Client: The target is a DUF982 domain-containing protein from Ensifer: MIYTELIWSTPLHINLPNGKEHTVSSVNEAFALVQDGWPRIDGEQYRQCCLTCRAALNGRAPAAVAREHFIAACLEAGAKLSALSPVPPRVTDGTAFSSQHK

The starting minibinder is: MNLEGLSKKELRKFAKKQEKESRKKLKKIAKNPKGKKKKAMKLYVKNIQIFAFVLSQGIPEAEKKMDGLTPIFIEIMNKIRA

Predicted starting complex, target first:
């Protein structure tokens, strides 16, 4: 069962050239953004991002590679980026798994 | 660069060297970023391609090396926009 959409440990905050802001924490979210109204669809990095995000969602590429291609596509499109602080692993219901680092 | 003949041991060594060299180049660009947008993008994309290949060969530490370069690249590109 896959209900986690390739979540990145370090989310991205992006400010697109149209002024809209997004916090993007997964390949699914990144893919949705590049498929709908992306500011620059004629770019090489846009194309690589679309390919790599699709490959990652199909289990054929690492989520981290899709993240880096998404960053490149954002910067090609003129977005402003910052990386947010890493989110610690969460304990979810249905999995009695807890961090041993405490 | 032709990585397809290298063993895992050789790929680990190459990835370590590539990270060190790329980090040094990116940090130099970050100190004086004007006029270097294409250079920084080209270097960053080259590193994505290299580390993606190294990851595909079962060398998971390449992910951390790739992640380590990302903040420097973002810093460069943000400075050029500002």
């Amino acid at each position: 069962m896959i209900y986690t959409e390739l979540i990145w440990s370090t989310p991205l905050h992006i400010n697109l050239p149209n002024g809209k802001e997004h916090t993007v924490s997964s390949v699914n979210e990144a893919f949705a953004l590049v498929q709908d109204g992306w500011p620059r669809i004629d770019g090489e990095q846009y194309r690589q991002c679309c390919l790599t995000c699709r490959a990652a969602l199909n289990g054929r590429a690492p989520a981290a590679v899709a993240r880096e291609h998404f960053i490149a596509a954002c910067l090609e499109a003129g977005a402003k980026l910052s990386a947010l602080s890493p989110v610690p692993p969460r304990v979810t219901d249905g999995t009695a798994f807890s961090s041993q680092h405490k | 660069m032709n990585l397809e003949g290298l063993s895992k041991k050789e790929l680990r060594k190459f990835a370590k060297k590539q990270e060190k060299e790329s980090r040094k180049k990116l940090k130099k660009i970050a100190k004086n970023p004007k006029g270097k947008k294409k250079k920084a993008m080209k270097l960053y994309v080259k590193n994505i391609q290299i580390f993606a290949f190294v990851l595909s060969q079962g060398i998971p530490e390449a992910e951390k090396k790739m992640d380590g370069l990302t903040p420097i690249f973002i810093e460069i590109m943000n400075k050029i926009r500002a």

Where do they meet?

Consultant: The binder's second and third helices lie against a target helix that includes Ala64, Val65, Glu68, Ile71 and Leu75, and reach the loop and strand from Gly78 to Leu81. All structures and binding outcomes here are computed, so experiments could tell a different story.

Client: Binder Arg81 hydrogen-bonds to the target's Gly78 backbone and rests against Gly78, Ala79 and the similarly charged Lys80. With Arg81→Leu, would you expect a stronger or weaker binder?

Consultant: Neither; predicted binding is comparable to before. Leucine only grazes those residues. Relief from charge repulsion may offset the lost hydrogen bond. Arg81 stays.

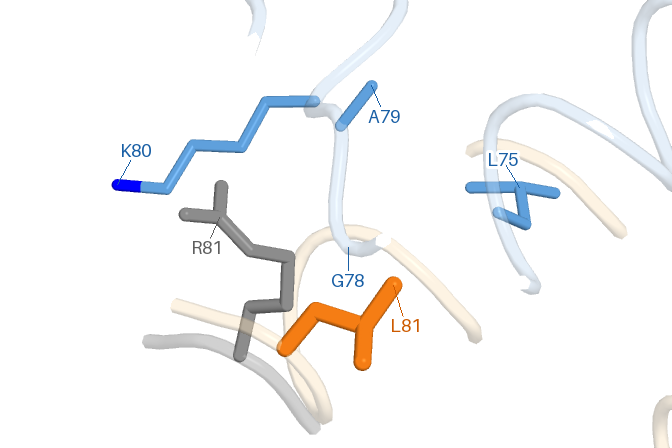
Arg81→Leu beside target Leu75, Gly78, Ala79 and Lys80, with the old side chain gray, the new one orange and target residues blue. Here and below, any dashes link polar atoms that lie close in one sampled model; the discussion ignores those that don't recur across predictions.

Client: Is Arg81→Trp, replacing that same loop contact, predicted to strengthen or weaken binding?

Consultant: Neither; predicted binding stays about the same. Tryptophan lies against target Gly78 and Lys80 without the hydrogen bond, so bulk alone seems to add little. The start remains the running best.

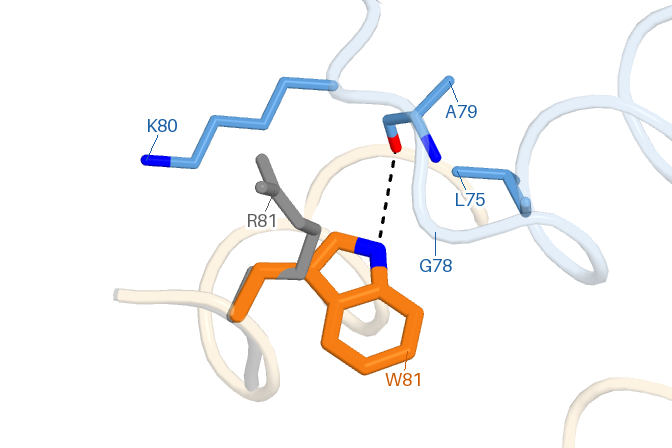
Arg81→Trp beside target Gly78, Ala79 and Lys80.

Client: Binder Asn78 hydrogen-bonds to the backbone of target Leu81. Does Asn78→Asp lose affinity?

Consultant: No, predicted affinity is preserved. Aspartate loses the bond and hardly reaches that leucine, suggesting the bond is dispensable in this design. Asn78 stays.

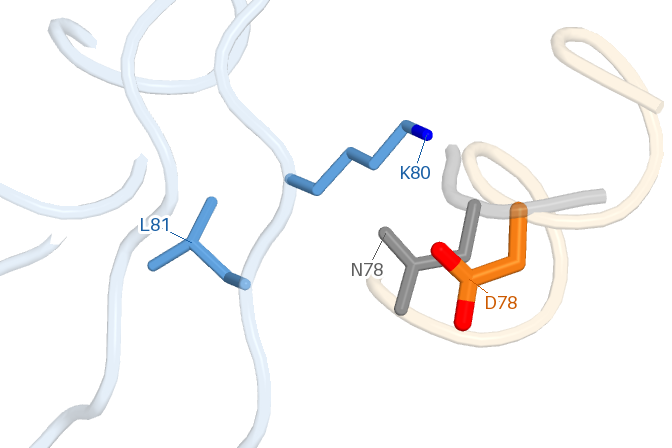
Asn78→Asp beside target Lys80 and Leu81.

Client: Binder Tyr44 touches and hydrogen-bonds to target Glu68. Does Tyr44→His improve binding?

Consultant: Yes, it is a predicted improvement and becomes the running best. Histidine still touches Glu68 but bonds to its backbone. The smaller ring may fit more comfortably against the target helix.

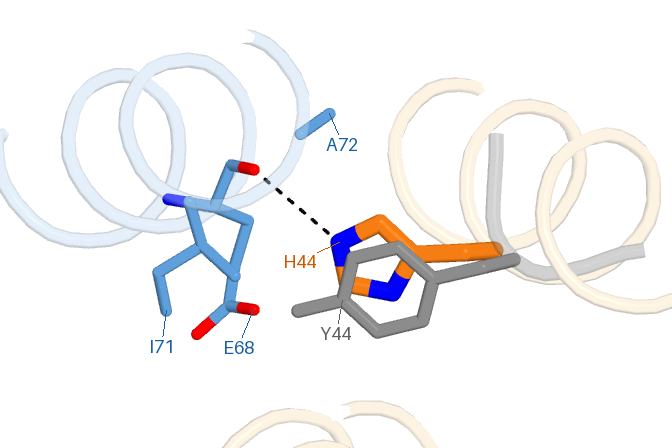
Tyr44→His beside target Glu68, Ile71 and Ala72.

Client: Binder Arg81 still bonds to target Gly78 and touches Ala79 and Lys80. Explain whether Arg81→Asn gains or loses affinity compared with the running best.

Consultant: It gains predicted affinity and is carried forward. Asparagine hydrogen-bonds to the backbones of target Leu75 and Ala79 and rests on Gly78. Its short amide probably suits the backbone groups exposed where the target helix ends. The gain comes despite binder Lys37 now sitting near the positive target Arg40.

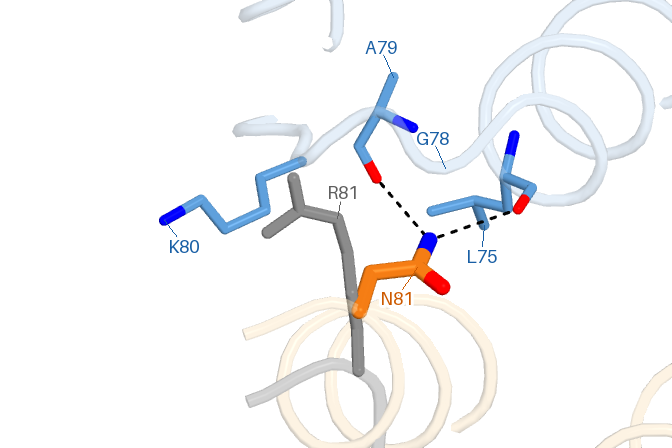
Arg81→Asn beside target Leu75, Gly78, Ala79 and Lys80.

Client: Does Asn81→Thr, replacing the amide that makes those backbone bonds, reduce binding?

Consultant: Yes, it reduces predicted binding. Threonine merely brushes target Lys80. Although polar, it is probably too short to bridge the same backbone groups.

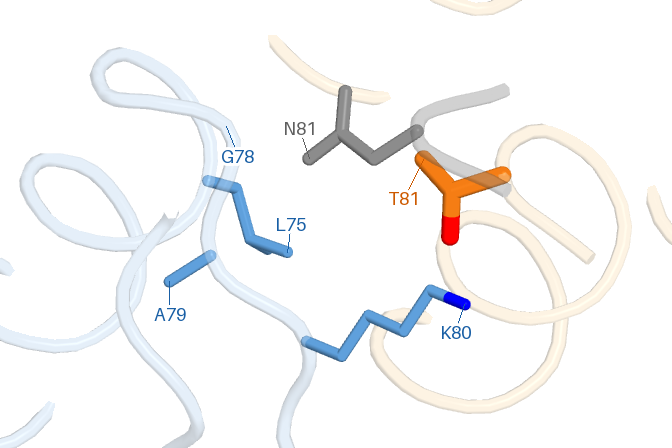
Asn81→Thr beside target Leu75, Gly78, Ala79 and Lys80.

Client: If Asn81→Ile replaces that amide instead, would you expect a stronger or weaker binder?

Consultant: Far weaker, by prediction. Isoleucine leans on target Lys80, and binder Met41 loses contact with target Glu76. A branched hydrocarbon cannot replace the hydrogen bonds, though the contacts don't fully explain the size of the drop.

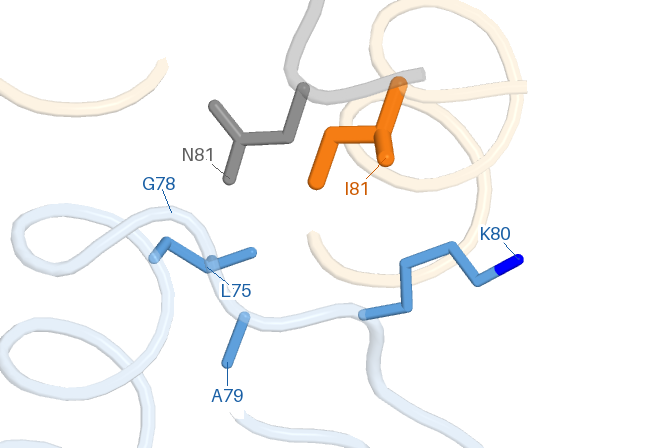
Asn81→Ile beside target Leu75, Gly78, Ala79 and Lys80.

Client: Binder Lys65 has no lasting contact with the target. Is Lys65→Arg predicted to strengthen or weaken binding?

Consultant: Neither; predicted binding is about the same. Arginine keeps the charge and also stays clear of the target, presumably leaving little to change. Lys65 stays.

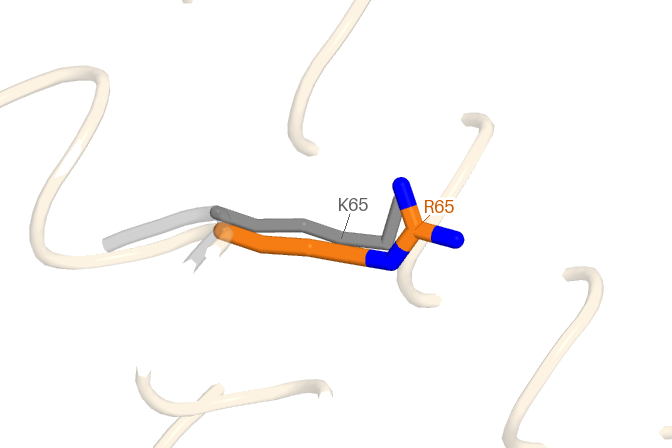
Lys65→Arg, with no target residue close enough to draw.

Client: Binder Ala30 is off the interface, while binder Asp67 sits near target Glu68, another negative charge. Does combining Ala30→Leu and Asp67→Gln lose affinity?

Consultant: No, it gains predicted affinity, and both mutations are kept. Leu30 makes no stable target contact, Gln67 skims target Ala64 and Glu68, and binder His44 picks up contacts with Glu68. Removing charge repulsion is a plausible reason, but this trial cannot separate the two mutations.

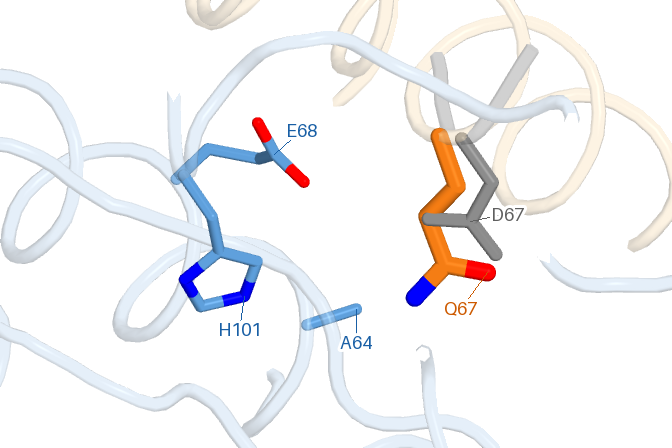
Asp67→Gln beside target Ala64, Glu68 and His101.

Client: Binder Asn81 still bridges the backbones of target Leu75 and Ala79. Is Asn81→Phe an improvement?

Consultant: No, a predicted regression. The ring touches target Leu75, but the hydrogen bonds go, and binder Met41 loses target Gln45 and Glu76. Nonpolar contact apparently does not repay those losses.

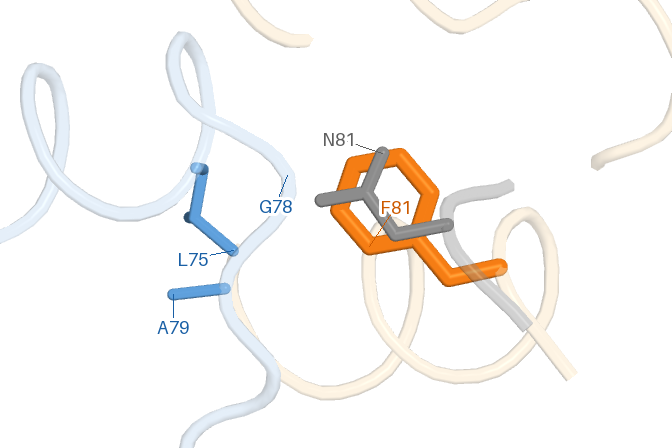
Asn81→Phe beside target Leu75, Gly78 and Ala79.

Client: Binder Leu30 has no target partner, and His44 now bonds to both the backbone and side chain of target Glu68. Explain whether reverting with Leu30→Ala and His44→Tyr gains or loses affinity.

Consultant: It loses predicted affinity. Ala30 remains out of contact, while tyrosine keeps only a bond to the Glu68 side chain. That agrees with histidine's earlier gain on its own, although position 30 may also contribute. Leu30 and His44 stay.

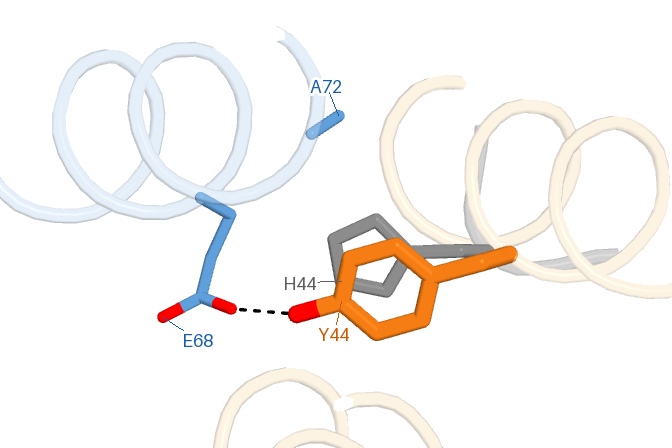
His44→Tyr beside target Glu68 and Ala72.

Client: Lys36 sits in a binder loop without a consistent target contact. Does Lys36→Gln reduce binding?

Consultant: No, predicted binding holds. Glutamine finds no partner either, so this charge seems unimportant to the interface. The running best is unchanged.

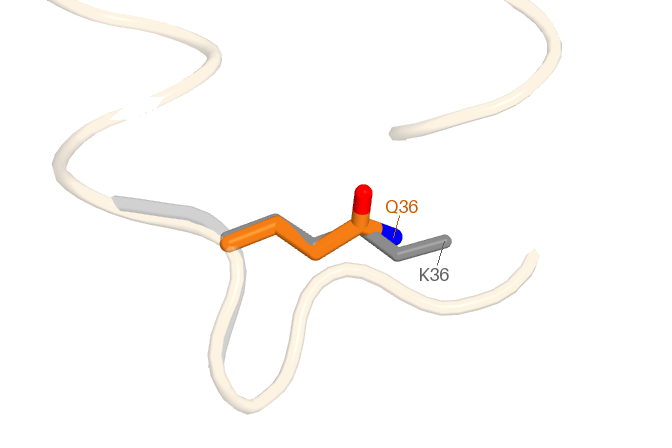
Lys36→Gln, with no target residue close enough to draw.

Client: Binder Asn78 now touches target Lys80 as well as bonding to the Leu81 backbone. Would Asn78→His give a stronger or weaker binder?

Consultant: Neither; it is predicted to be comparable. Histidine keeps those contacts and adds packing against target Leu81. However, binder Met41, His44 and Phe73 give up some contact, which may cancel any benefit. Asn78 stays.

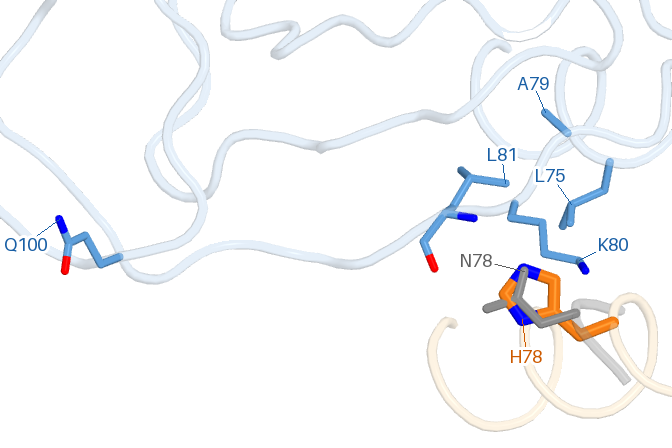
Asn78→His beside target Leu75, Ala79, Lys80 and Leu81.

Client: Binder Val45 only grazes target Gln45. Is Val45→Ser predicted to strengthen or weaken binding?

Consultant: Neither; predicted binding stays about level. Serine grazes the same residue, while binder His44 loses some contact with target Glu68 and binder Phe73 gains target Ala72. Position 45 seems peripheral, and valine stays.

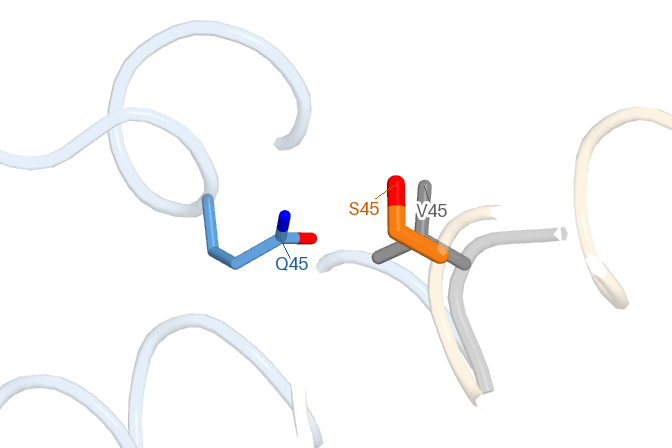
Val45→Ser beside target Gln45.

Client: Does Asn81→Leu, replacing the binder's link to the backbones of target Leu75 and Ala79, lose affinity?

Consultant: Yes, predicted affinity is lost. Leucine rests on target Gly78 without hydrogen bonding. It matches arginine in the earlier trial yet falls short of asparagine, probably because asparagine's bonds leave more to lose.

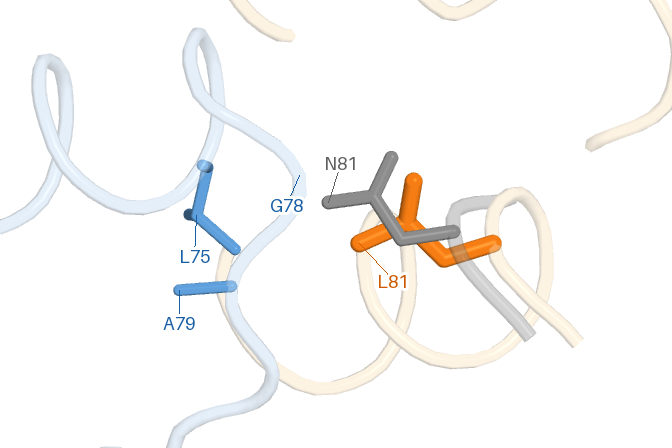
Asn81→Leu beside target Leu75, Gly78 and Ala79.

Client: Binder Ile74 nestles against target Ile71 and Leu81. Does Ile74→Ser improve binding?

Consultant: No, it is a large predicted regression. Serine loses both partners and touches target Leu84 instead. A small polar side chain probably leaves this hydrophobic patch poorly covered.

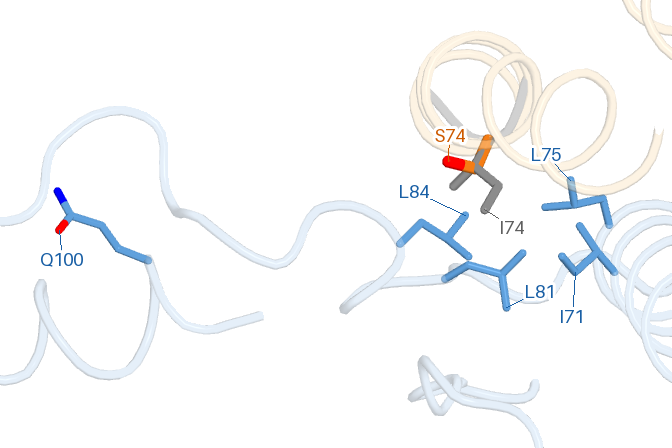
Ile74→Ser beside target Ile71, Leu75, Leu81 and Leu84.

Client: Binder Met41 lies across target Gln45, Ala72, Leu75 and Glu76. Explain whether Met41→Ser gains or loses affinity compared with the running best.

Consultant: It loses predicted affinity. Serine holds no lasting target contact, likely because it lacks the length and flexible nonpolar surface that let methionine span these residues.

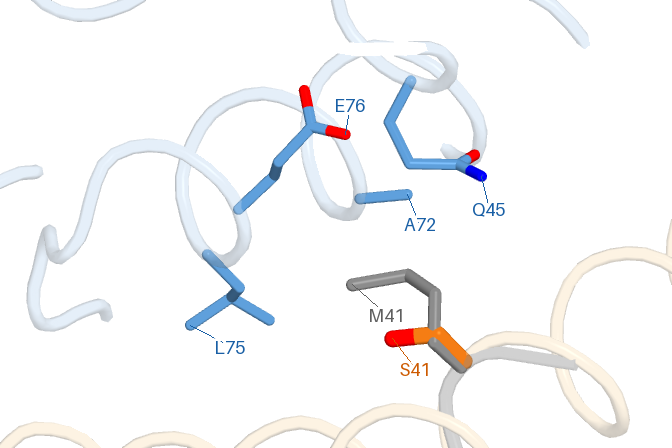
Met41→Ser beside target Gln45, Ala72, Leu75 and Glu76.

Client: Binder Val45 brushes target Gln45, and binder Met66 covers target Ala64, Val65 and Glu68. Do Val45→Lys and Met66→Val together reduce binding?

Consultant: Yes, they reduce predicted binding. Lys45 forms a salt bridge with target Glu44, while Val66 reaches only Glu68. The lost packing may outweigh the new charge pair, but neither mutation is tested alone, and neither is kept.

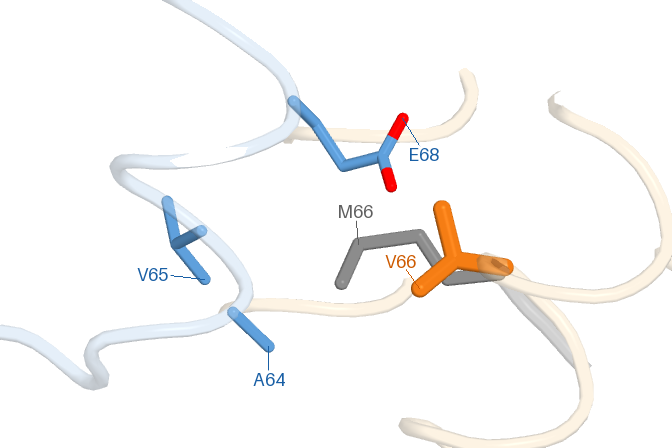
Met66→Val beside target Ala64, Val65 and Glu68.

Client: Binder Ala52 touches target Val65, while binder Thr70 hydrogen-bonds to target Glu68 and lies against it and Ile71. With Ala52→Tyr and Thr70→Tyr, would you expect a stronger or weaker binder?

Consultant: Much weaker, by prediction. Tyr52 bonds to the target's Arg60 backbone and touches Pro62 and Val65. Tyr70 still touches target Glu68 but loses the hydrogen bond and Ile71, and binder His44 loses its bond to the Glu68 side chain. The large rings may disturb a close fit, though their effects cannot be separated.

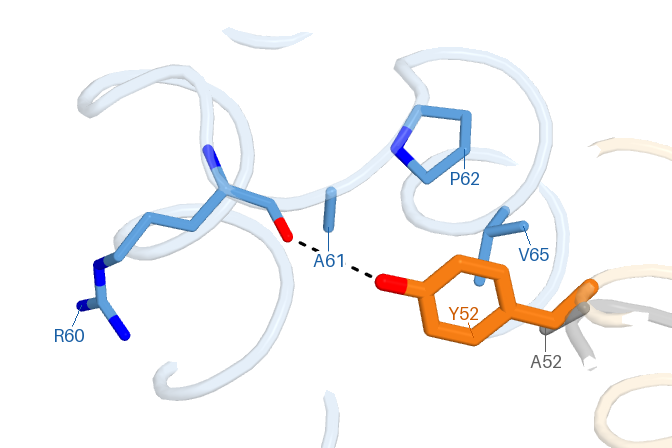
Ala52→Tyr beside target Arg60, Ala61, Pro62 and Val65.

Client: Which design comes out best overall?

Consultant: The one carrying Ala30→Leu, Tyr44→His, Asp67→Gln and Arg81→Asn. It is predicted to bind far better than the start, with a confidently modelled interface. Its sequence is: MNLEGLSKKELRKFAKKQEKESRKKLKKILKNPKGKKKKAMKLHVKNIQIFAFVLSQGIPEAEKKMQGLTPIFIEIMNKINA

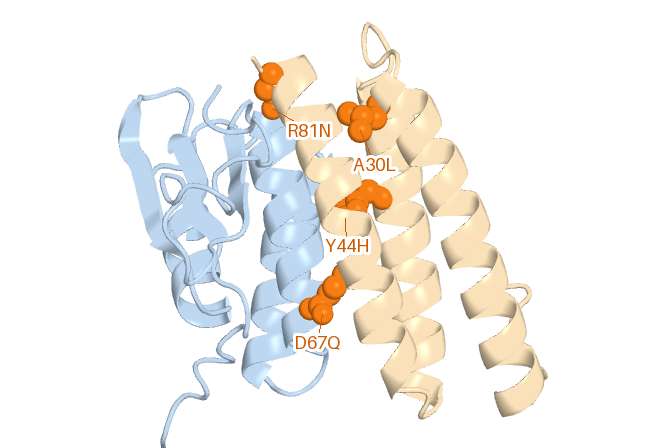
The final complex, with the target pale blue, the binder pale orange and side chains that differ from the start as orange spheres.

Client: What does this target want from a binder?

Consultant: The predictions favor hydrophobic coverage together with compact hydrogen-bonding groups. Binder Ile74 covers target Ile71 and Leu81, and binder Met41 reaches across target Ala72 and Leu75; both positions appear to need sizeable nonpolar side chains. At binder position 81, asparagine does best of the residues tried, probably by bonding to exposed backbone. At 44, histidine is favored over tyrosine beside target Glu68.

With less certainty, because the evidence comes from paired mutations, the predictions favor a long Met66, a small polar Thr70 and an uncharged residue at binder position 67. They argue against serine at 41 or 74, against trading Asn81 for threonine or a hydrophobic side chain, and against placing tyrosines at 52 and 70 together.